Researcher: The target is a bacterial transcriptional regulator.

Target sequence: MAHETNGVKPTEAELTLLNILWKIGPATVRQVHAAVSETQKTGYTTVLKILQIMHDKSLVIRDETNRAHVYAAANSETHTQSSLIKDLITRAFGGSTSKLVMRALNENTSKQEIEDIRNLLNRLEKQD

Starting nanobody sequence: EVQLVESGGGVVQPGGSLRLSCAASGFTFSDFTMHWVRQAPGKGPEWVSSIAFPGNFTLYADSVKGRFTISRDNSKNTLYLQMNSLRPEDTALYYCARTEGGEGFPDYLLNPGAYSSQGTLVTVSS

Computed backbone of the complex, before any changes:
Amino acid sequence: MAHETNGVKPTEAELTLLNILWKIGPATVRQVHAAVSETQKTGYTTVLKILQIMHDKSLVIRDETNRAHVYAAANSETHTQSSLIKDLITRAFGGSTSKLVMRALNENTSKQEIEDIRNLLNRLEKQD
Amino acid sequence: EVQLVESGGGVVQPGGSLRLSCAASGFTFSDFTMHWVRQAPGKGPEWVSSIAFPGNFTLYADSVKGRFTISRDNSKNTLYLQMNSLRPEDTALYYCARTEGGEGFPDYLLNPGAYSSQGTLVTVSS
Repeated sequence: MAHETNGVKPTEAELTLLNILWKIGPATVRQVHAAVSETQKTGYTTVLKILQIMHDKSLVIRDETNRAHVYAAANSETHTQSSLIKDLITRAFGGSTSKLVMRALNENTSKQEIEDIRNLLNRLEKQD
Repeated sequence: EVQLVESGGGVVQPGGSLRLSCAASGFTFSDFTMHWVRQAPGKGPEWVSSIAFPGNFTLYADSVKGRFTISRDNSKNTLYLQMNSLRPEDTALYYCARTEGGEGFPDYLLNPGAYSSQGTLVTVSS
């Protein structure tokens, strides 16, 4: 369907900042920089540049009312994850969802994770 | 299929108020930033307001700031625009839109082709 076209794919650095915005909500560059600095050494100016690029790509929206601009993720984590997975399936797995799932489950999949997946499969079998 | 259906327009005198609604279906409404765009007769489209998911981060064009309030009710899949202190220059066909990726914000909202068959008309006149 035309309306299910994937949005812009975030880079690894952009996804890192999206995860922060999904976790802490709308934030200034300084707040984002403080959050990312808990796990990485990165400069304030680098975070600013990435957020500006993300705004240009519609990954975030920006409130410019005050001098300290506030950024928020444009779309949910769930939607972004679905778009990335759909692209990966198409480009790397020949359009095969089952091939991707089989590769993902060939690692140290926990018993809890297997049960969660089983429940999902059961729900999918009961739809239409 | 994504559907957005606008309603609530009408004729009102300057200084009056209207509340527009946009009923959404065909997608997970709460996942998306939503927008209001308007097109005055004989002019190109103009971005009016945006509300991010999950719903408390709002943006307004300078021309409507302080007079218009965007809101959403995720349980009803509905977007709203409360318009107060209306002026003749607010006269336009109003559309709602969902964030689409791949284009610079807000420039992609200024492409009127996707919205020309729908919308709700607001006329502000004595």

Modeller: All structures and binding effects discussed here are computed, not measured in a laboratory.

Researcher: Numbering sequentially along each chain, the first step is E103D in the nanobody. Glu103 has a backbone hydrogen bond to target Ser58. What does shortening it do?

Modeller: The variant underperforms in silico and has no reliable placement. Aspartate offers the same backbone, so that bond alone doesn't explain the loss.

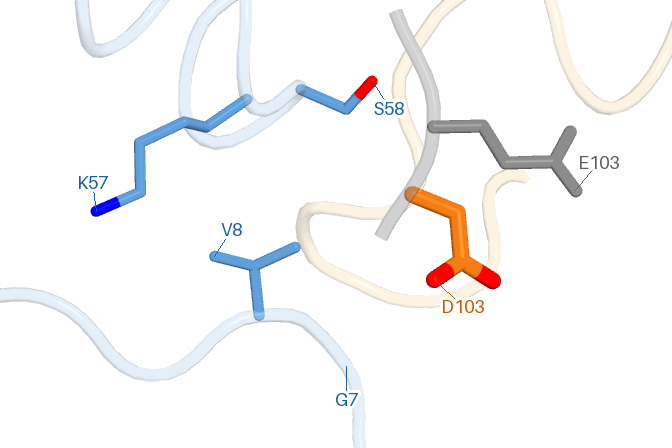
E103D overlaid on the parent pose near target Lys57 and Ser58, with the old side chain gray, the new one orange and target residues blue. Throughout, dashed lines are the polar contacts of just the one model drawn; the text counts only contacts that most of the models share.

Researcher: Binder Phe32 rests against target His79. What about F32Y?

Modeller: It is a poorer predicted binder, with an uncertain pose. The added hydroxyl may be hard to accommodate beside that histidine.

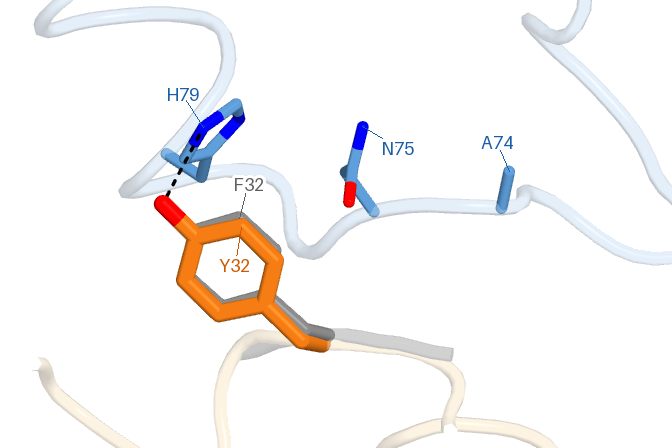
F32Y beside target Ala74, Asn75 and His79.

Researcher: Next is D31T+F53Y. Binder Asp31 hydrogen-bonds to target Ser76 through backbone and side chain and touches His79, while binder Phe53 lies along target Ala73 to Ser76.

Modeller: The calculation strongly disfavors the pair and settles on no clear pose. Branching at 31 or a hydroxyl at 53 could disturb the fit around target Ser76, but their effects can't be separated.

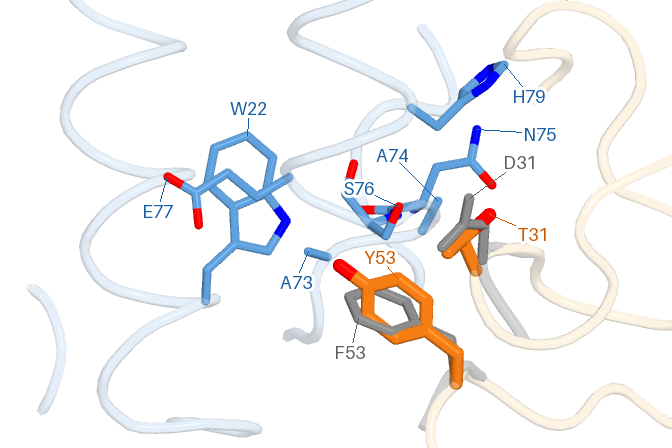
D31T+F53Y overlaid on the parent pose near target Trp22, Ser76 and His79.

Researcher: Binder Gly101 only grazes target Gly7 and Val8. How does G101D fare?

Modeller: It is inferior by the score, and its contacts are unresolved. Perhaps a charge held so close to the backbone finds no partner.

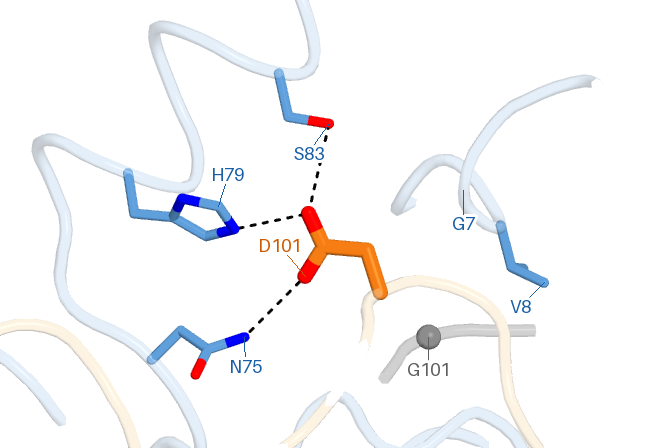
G101D near target Gly7, Val8 and Asn75.

Researcher: D31N+G104H changes the partner of target Ser76 and a glycine that brushes target Asp56 and Ser58. What follows?

Modeller: It is predicted to weaken binding, with no dependable pose. Asparagine keeps aspartate's shape without its charge, which may matter, though the histidine's bulk could equally be responsible.

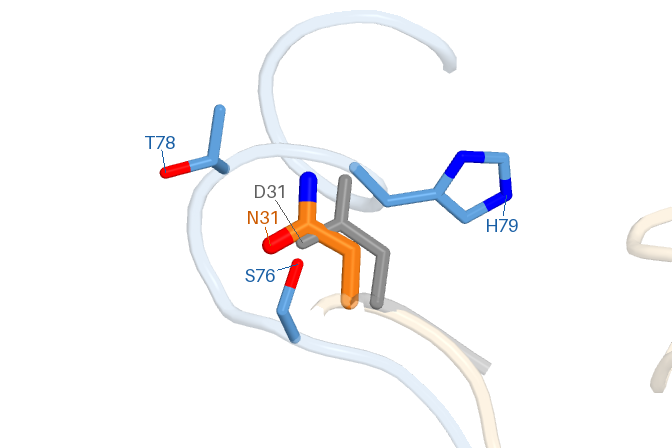
D31N beside target Ser76, Thr78 and His79.

Researcher: And D31A+Y108N? Alongside the aspartate bonded to target Ser76, it replaces a tyrosine that scarcely reaches target Ser58.

Modeller: This variant underperforms in silico and can't be placed with confidence. Alanine cannot make a side-chain hydrogen bond, a plausible cost, but the second substitution may contribute.

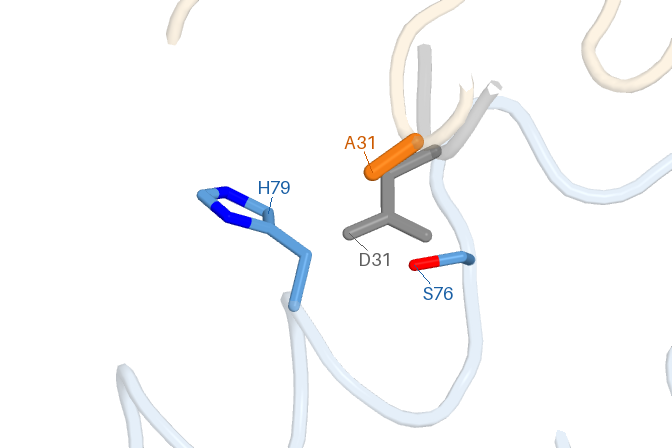
D31A beside target Ser76 and His79.

Researcher: Binder Phe57 covers target Pro26 and the strand residues Ile61, Asp63, Val70 and Ala72. What happens with F57I?

Modeller: The calculation disfavors it and leaves its pose in doubt. Isoleucine is also hydrophobic, so this largely nonpolar patch probably prefers the breadth of a flat ring.

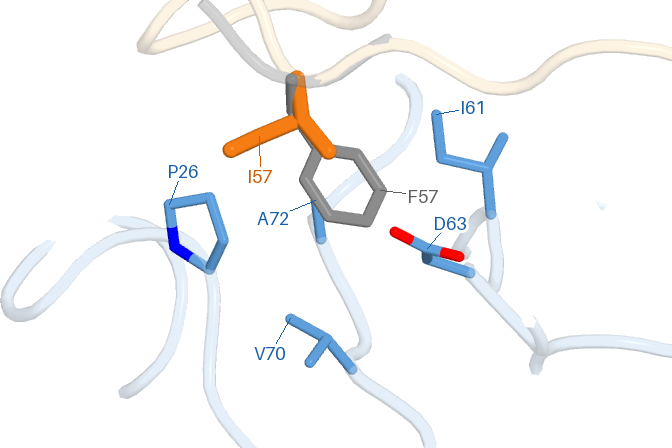
F57I overlaid on the parent pose near target Pro26, Ile61 and Val70.

Researcher: F57I+L59Y combines that substitution with one at binder Leu59, which lies against target Ile61, Arg62 and Asp63.

Modeller: It is a far poorer predicted binder than the parent sequence, with no trustworthy pose. The drop exceeds that for F57I alone, suggesting that tyrosine fits this strand badly, at least beside isoleucine.

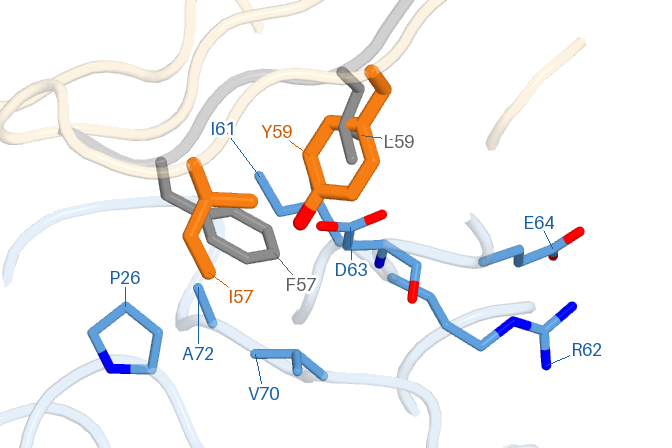
F57I+L59Y near target Ile61, Arg62, Asp63 and Val70.

Researcher: What about F32Y+F105Y? Binder Phe32 touches target His79, and binder Phe105 has a backbone hydrogen bond to target Ser58.

Modeller: The pair is inferior by the score, and its placement is unclear. F32Y is already disfavored alone, and the second hydroxyl doesn't rescue it. The starting design remains the parent sequence.

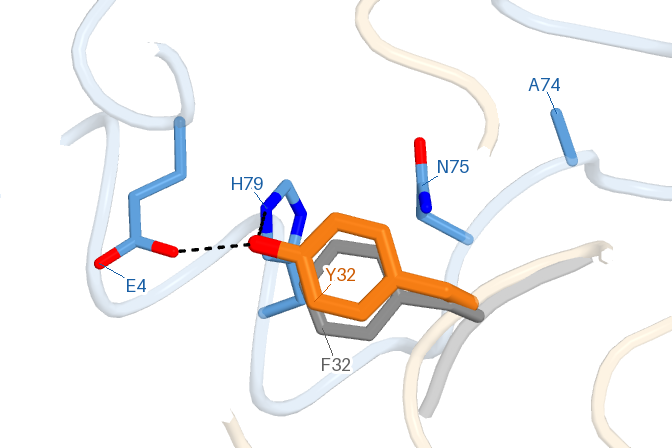
F32Y near target Glu4, Asn75 and His79.

Researcher: G101Y puts a ring on the glycine that skims target Gly7 and Val8. How does it compare?

Modeller: It outperforms the start in silico and becomes the parent sequence. Tyr101 settles against target Ser58, Leu59, Asn75 and Thr80, hydrogen-bonding to the threonine. Backbone hydrogen bonds also appear from binder Thr33 to target Asn75 and from binder Gly104 to target Asp56. Tyrosine probably spans a gap that glycine and aspartate are too short to fill.

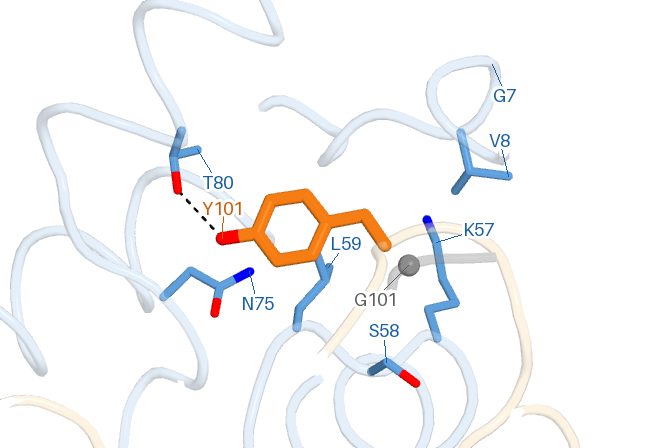
G101Y among target Ser58, Leu59, Asn75 and Thr80.

Researcher: Then comes F32E+E100L. Binder Phe32 now contacts target Asn75 and His79, while binder Glu100 only brushes target Ser58.

Modeller: This is predicted to weaken binding greatly, and no convincing pose emerges. Trading a ring for a carboxylate may sacrifice packing, though neither substitution is isolated.

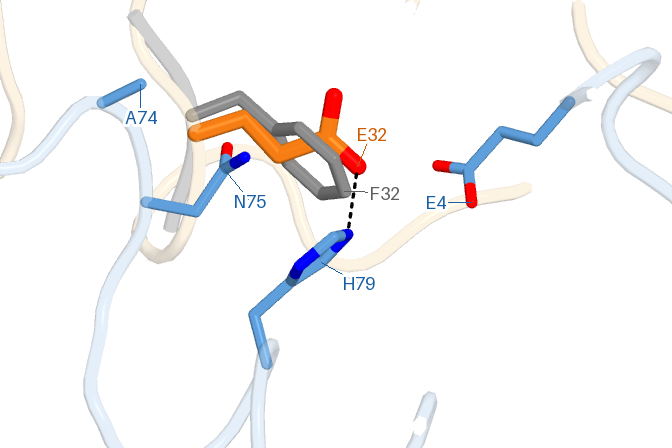
F32E near target Ala74, Asn75 and His79.

Researcher: D31S+E103N replaces the aspartate bonded to target Ser76 and the glutamate with a backbone bond to target Ser58. What is the result?

Modeller: It is far inferior by the score, without a reliable pose. Both substitutions remove negative charge, and serine has less reach than aspartate. Either could matter.

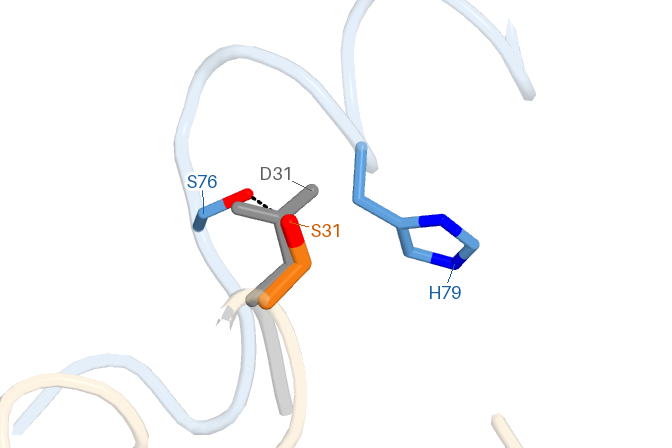
D31S beside target Ser76 and His79.

Researcher: What does Y101E do, given that the tyrosine contacts target Ser58, Leu59, Asn75 and Thr80?

Modeller: The two are about level by the score, and the parent sequence keeps Tyr101. Glu101 leans on target Leu59 and hydrogen-bonds to target Asn75. Since the shorter aspartate is disfavored, reach seems more important here than aromaticity.

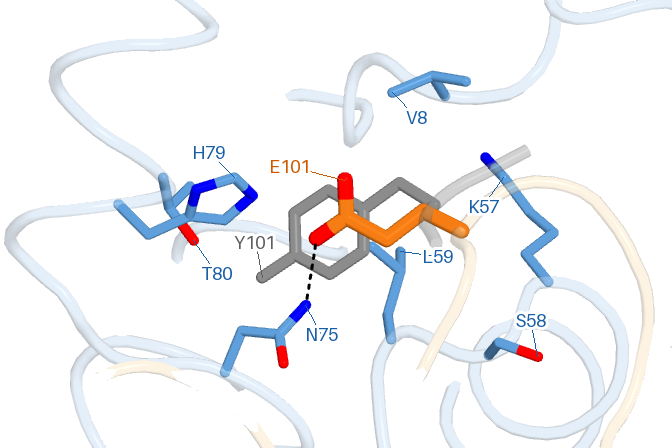
Y101E near target Leu59, Asn75 and Thr80.

Researcher: Next is R98L+F105G. Binder Arg98 has no consistent target contact. Binder Phe105 now touches target His55 and Ser58, keeping its backbone bond to the serine.

Modeller: The calculation favors the pair, and both enter the parent sequence. Leu98 makes no lasting contact either, and Gly105 hardly meets target Ser58. Elsewhere, binder Asn56 now touches target Pro26, while binder Lys65 and Glu100 hydrogen-bond to target Thr65 and His79, respectively. Binder Phe32 and Thr33 lose their contacts with target Asn75, as does binder Phe53 with target Ala74. Glycine might let the loop resettle, or leucine might alter its base, but the local contacts don't explain the gain.

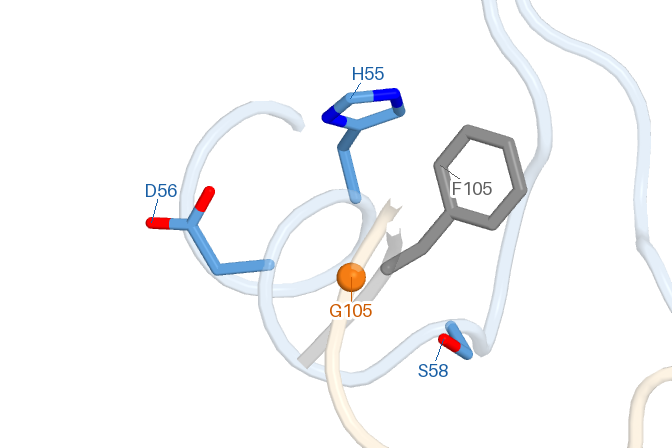
F105G beside target His55, Asp56 and Ser58.

Researcher: Binder Asp31 now has a backbone bond to target Asn75, besides its contacts with target Ser76 and His79. What about D31K?

Modeller: It underperforms by a wide margin in silico, and its pose is unresolved. A long, positive side chain probably cannot reproduce aspartate's close hydrogen bond to the serine.

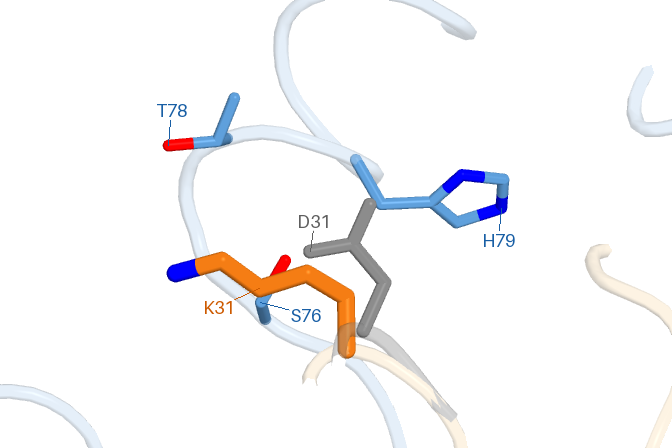
D31K overlaid on the parent pose near target Ser76, Thr78 and His79.

Researcher: Binder Gly102 bonds backbone to backbone with target Lys57. How does G102V fare?

Modeller: Predicted binding is essentially unchanged, so glycine stays. Val102 keeps that bond and touches target Glu4, and binder Tyr101 regains its hydrogen bond to target Thr80. There seems to be room for valine, but the added contacts bring no clear advantage.

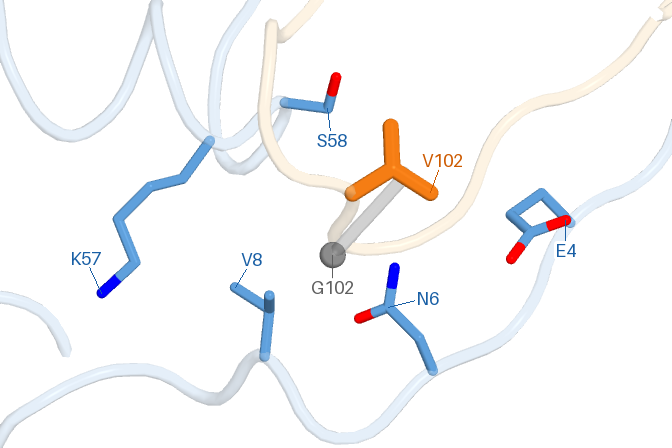
G102V near target Glu4, Lys57 and Ser58.

Researcher: And D31Y+E100Y? Both original residues touch target His79, with binder Glu100 hydrogen-bonding to it and binder Asp31 to target Ser76.

Modeller: The variant is a poorer predicted binder. Tyr31 keeps the backbone bond with target Ser76 and lies against target Ser76, Thr78 and His79, but loses the side-chain bond and the backbone bond to target Asn75. Tyr100 leaves the histidine and only skims the target, mainly near its N-terminus. Binder Phe53 recovers target Ala74, yet the lost hydrogen bonds probably outweigh the new packing.

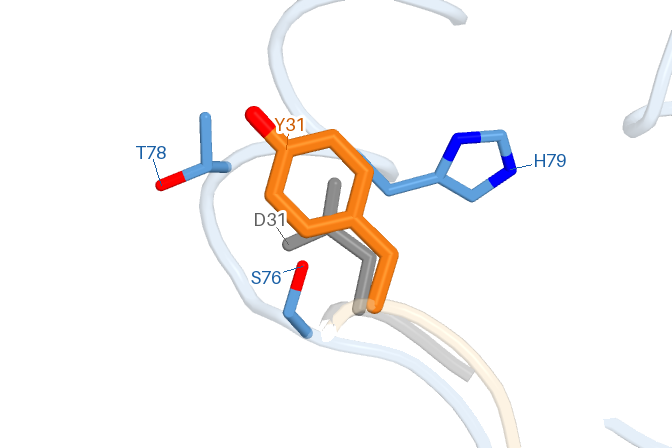
D31Y beside target Ser76, Thr78 and His79.

Researcher: What about F53I+F57I? Binder Phe53 sits against target Trp22, Ala73, Asn75 and Ser76, and binder Phe57 covers the patch around target Ile61.

Modeller: The calculation heavily disfavors it and gives no secure pose. The loss is larger than for F57I alone, hinting that both rings matter, although the parent sequences differ.

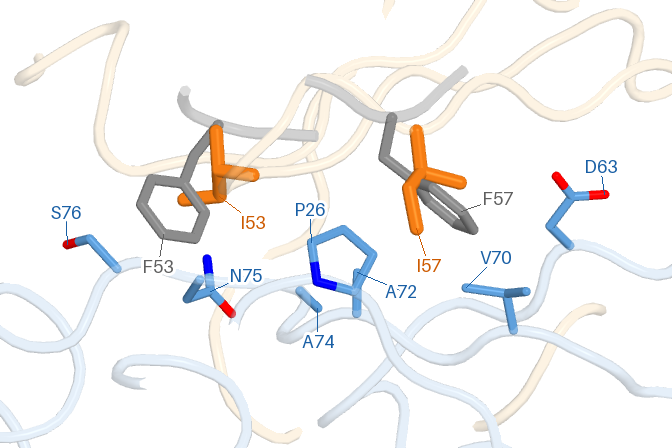
F53I+F57I near target Pro26, Val70, Asn75 and Ser76.

Researcher: Which design ranks highest overall?

Modeller: The one carrying R98L+G101Y+F105G. It is far superior to the start by the score, and its interface is predicted with moderate confidence.

Final sequence: EVQLVESGGGVVQPGGSLRLSCAASGFTFSDFTMHWVRQAPGKGPEWVSSIAFPGNFTLYADSVKGRFTISRDNSKNTLYLQMNSLRPEDTALYYCALTEYGEGGPDYLLNPGAYSSQGTLVTVSS

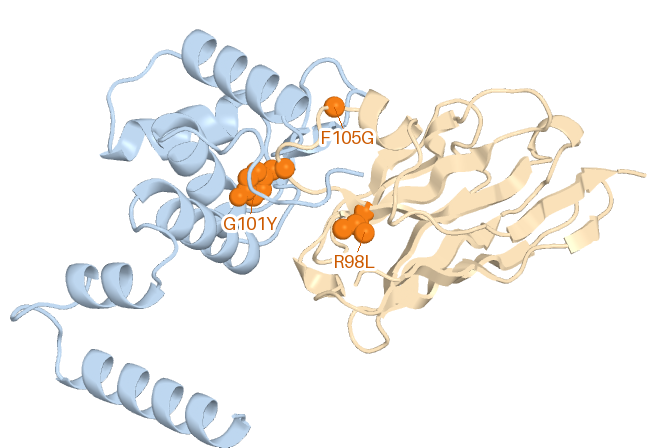
The final complex, with the target pale blue, the binder pale orange and side chains that differ from the start as orange spheres.

Researcher: What does this target want from a binder?

Modeller: The predictions favor hydrogen bonds along the target's Ala74 to Ser76 loop, supplied by binder Asp31 and Thr33. Every variant replacing Asp31 is disfavored, though only lysine is tested alone, and Thr33 is never varied. Beside target His79, the preferred design places binder Phe32 for packing and Glu100 for a hydrogen bond.

They also favor broad nonpolar side chains, with binder Phe53 near target Trp22 and binder Phe57 and Leu59 across the strands around target Ile61. Binder position 101 does best with enough length to reach target Leu59, whether tyrosine or glutamate. Binder position 102 bonds through its backbone and accepts glycine or valine, while Leu98 and Gly105 are supported only as a pair.

In the binder, the predictions argue against lysine at 31, a hydroxyl on the ring at 32, aspartate at 101 and isoleucine at 57, especially alongside isoleucine at 53 or tyrosine at 59.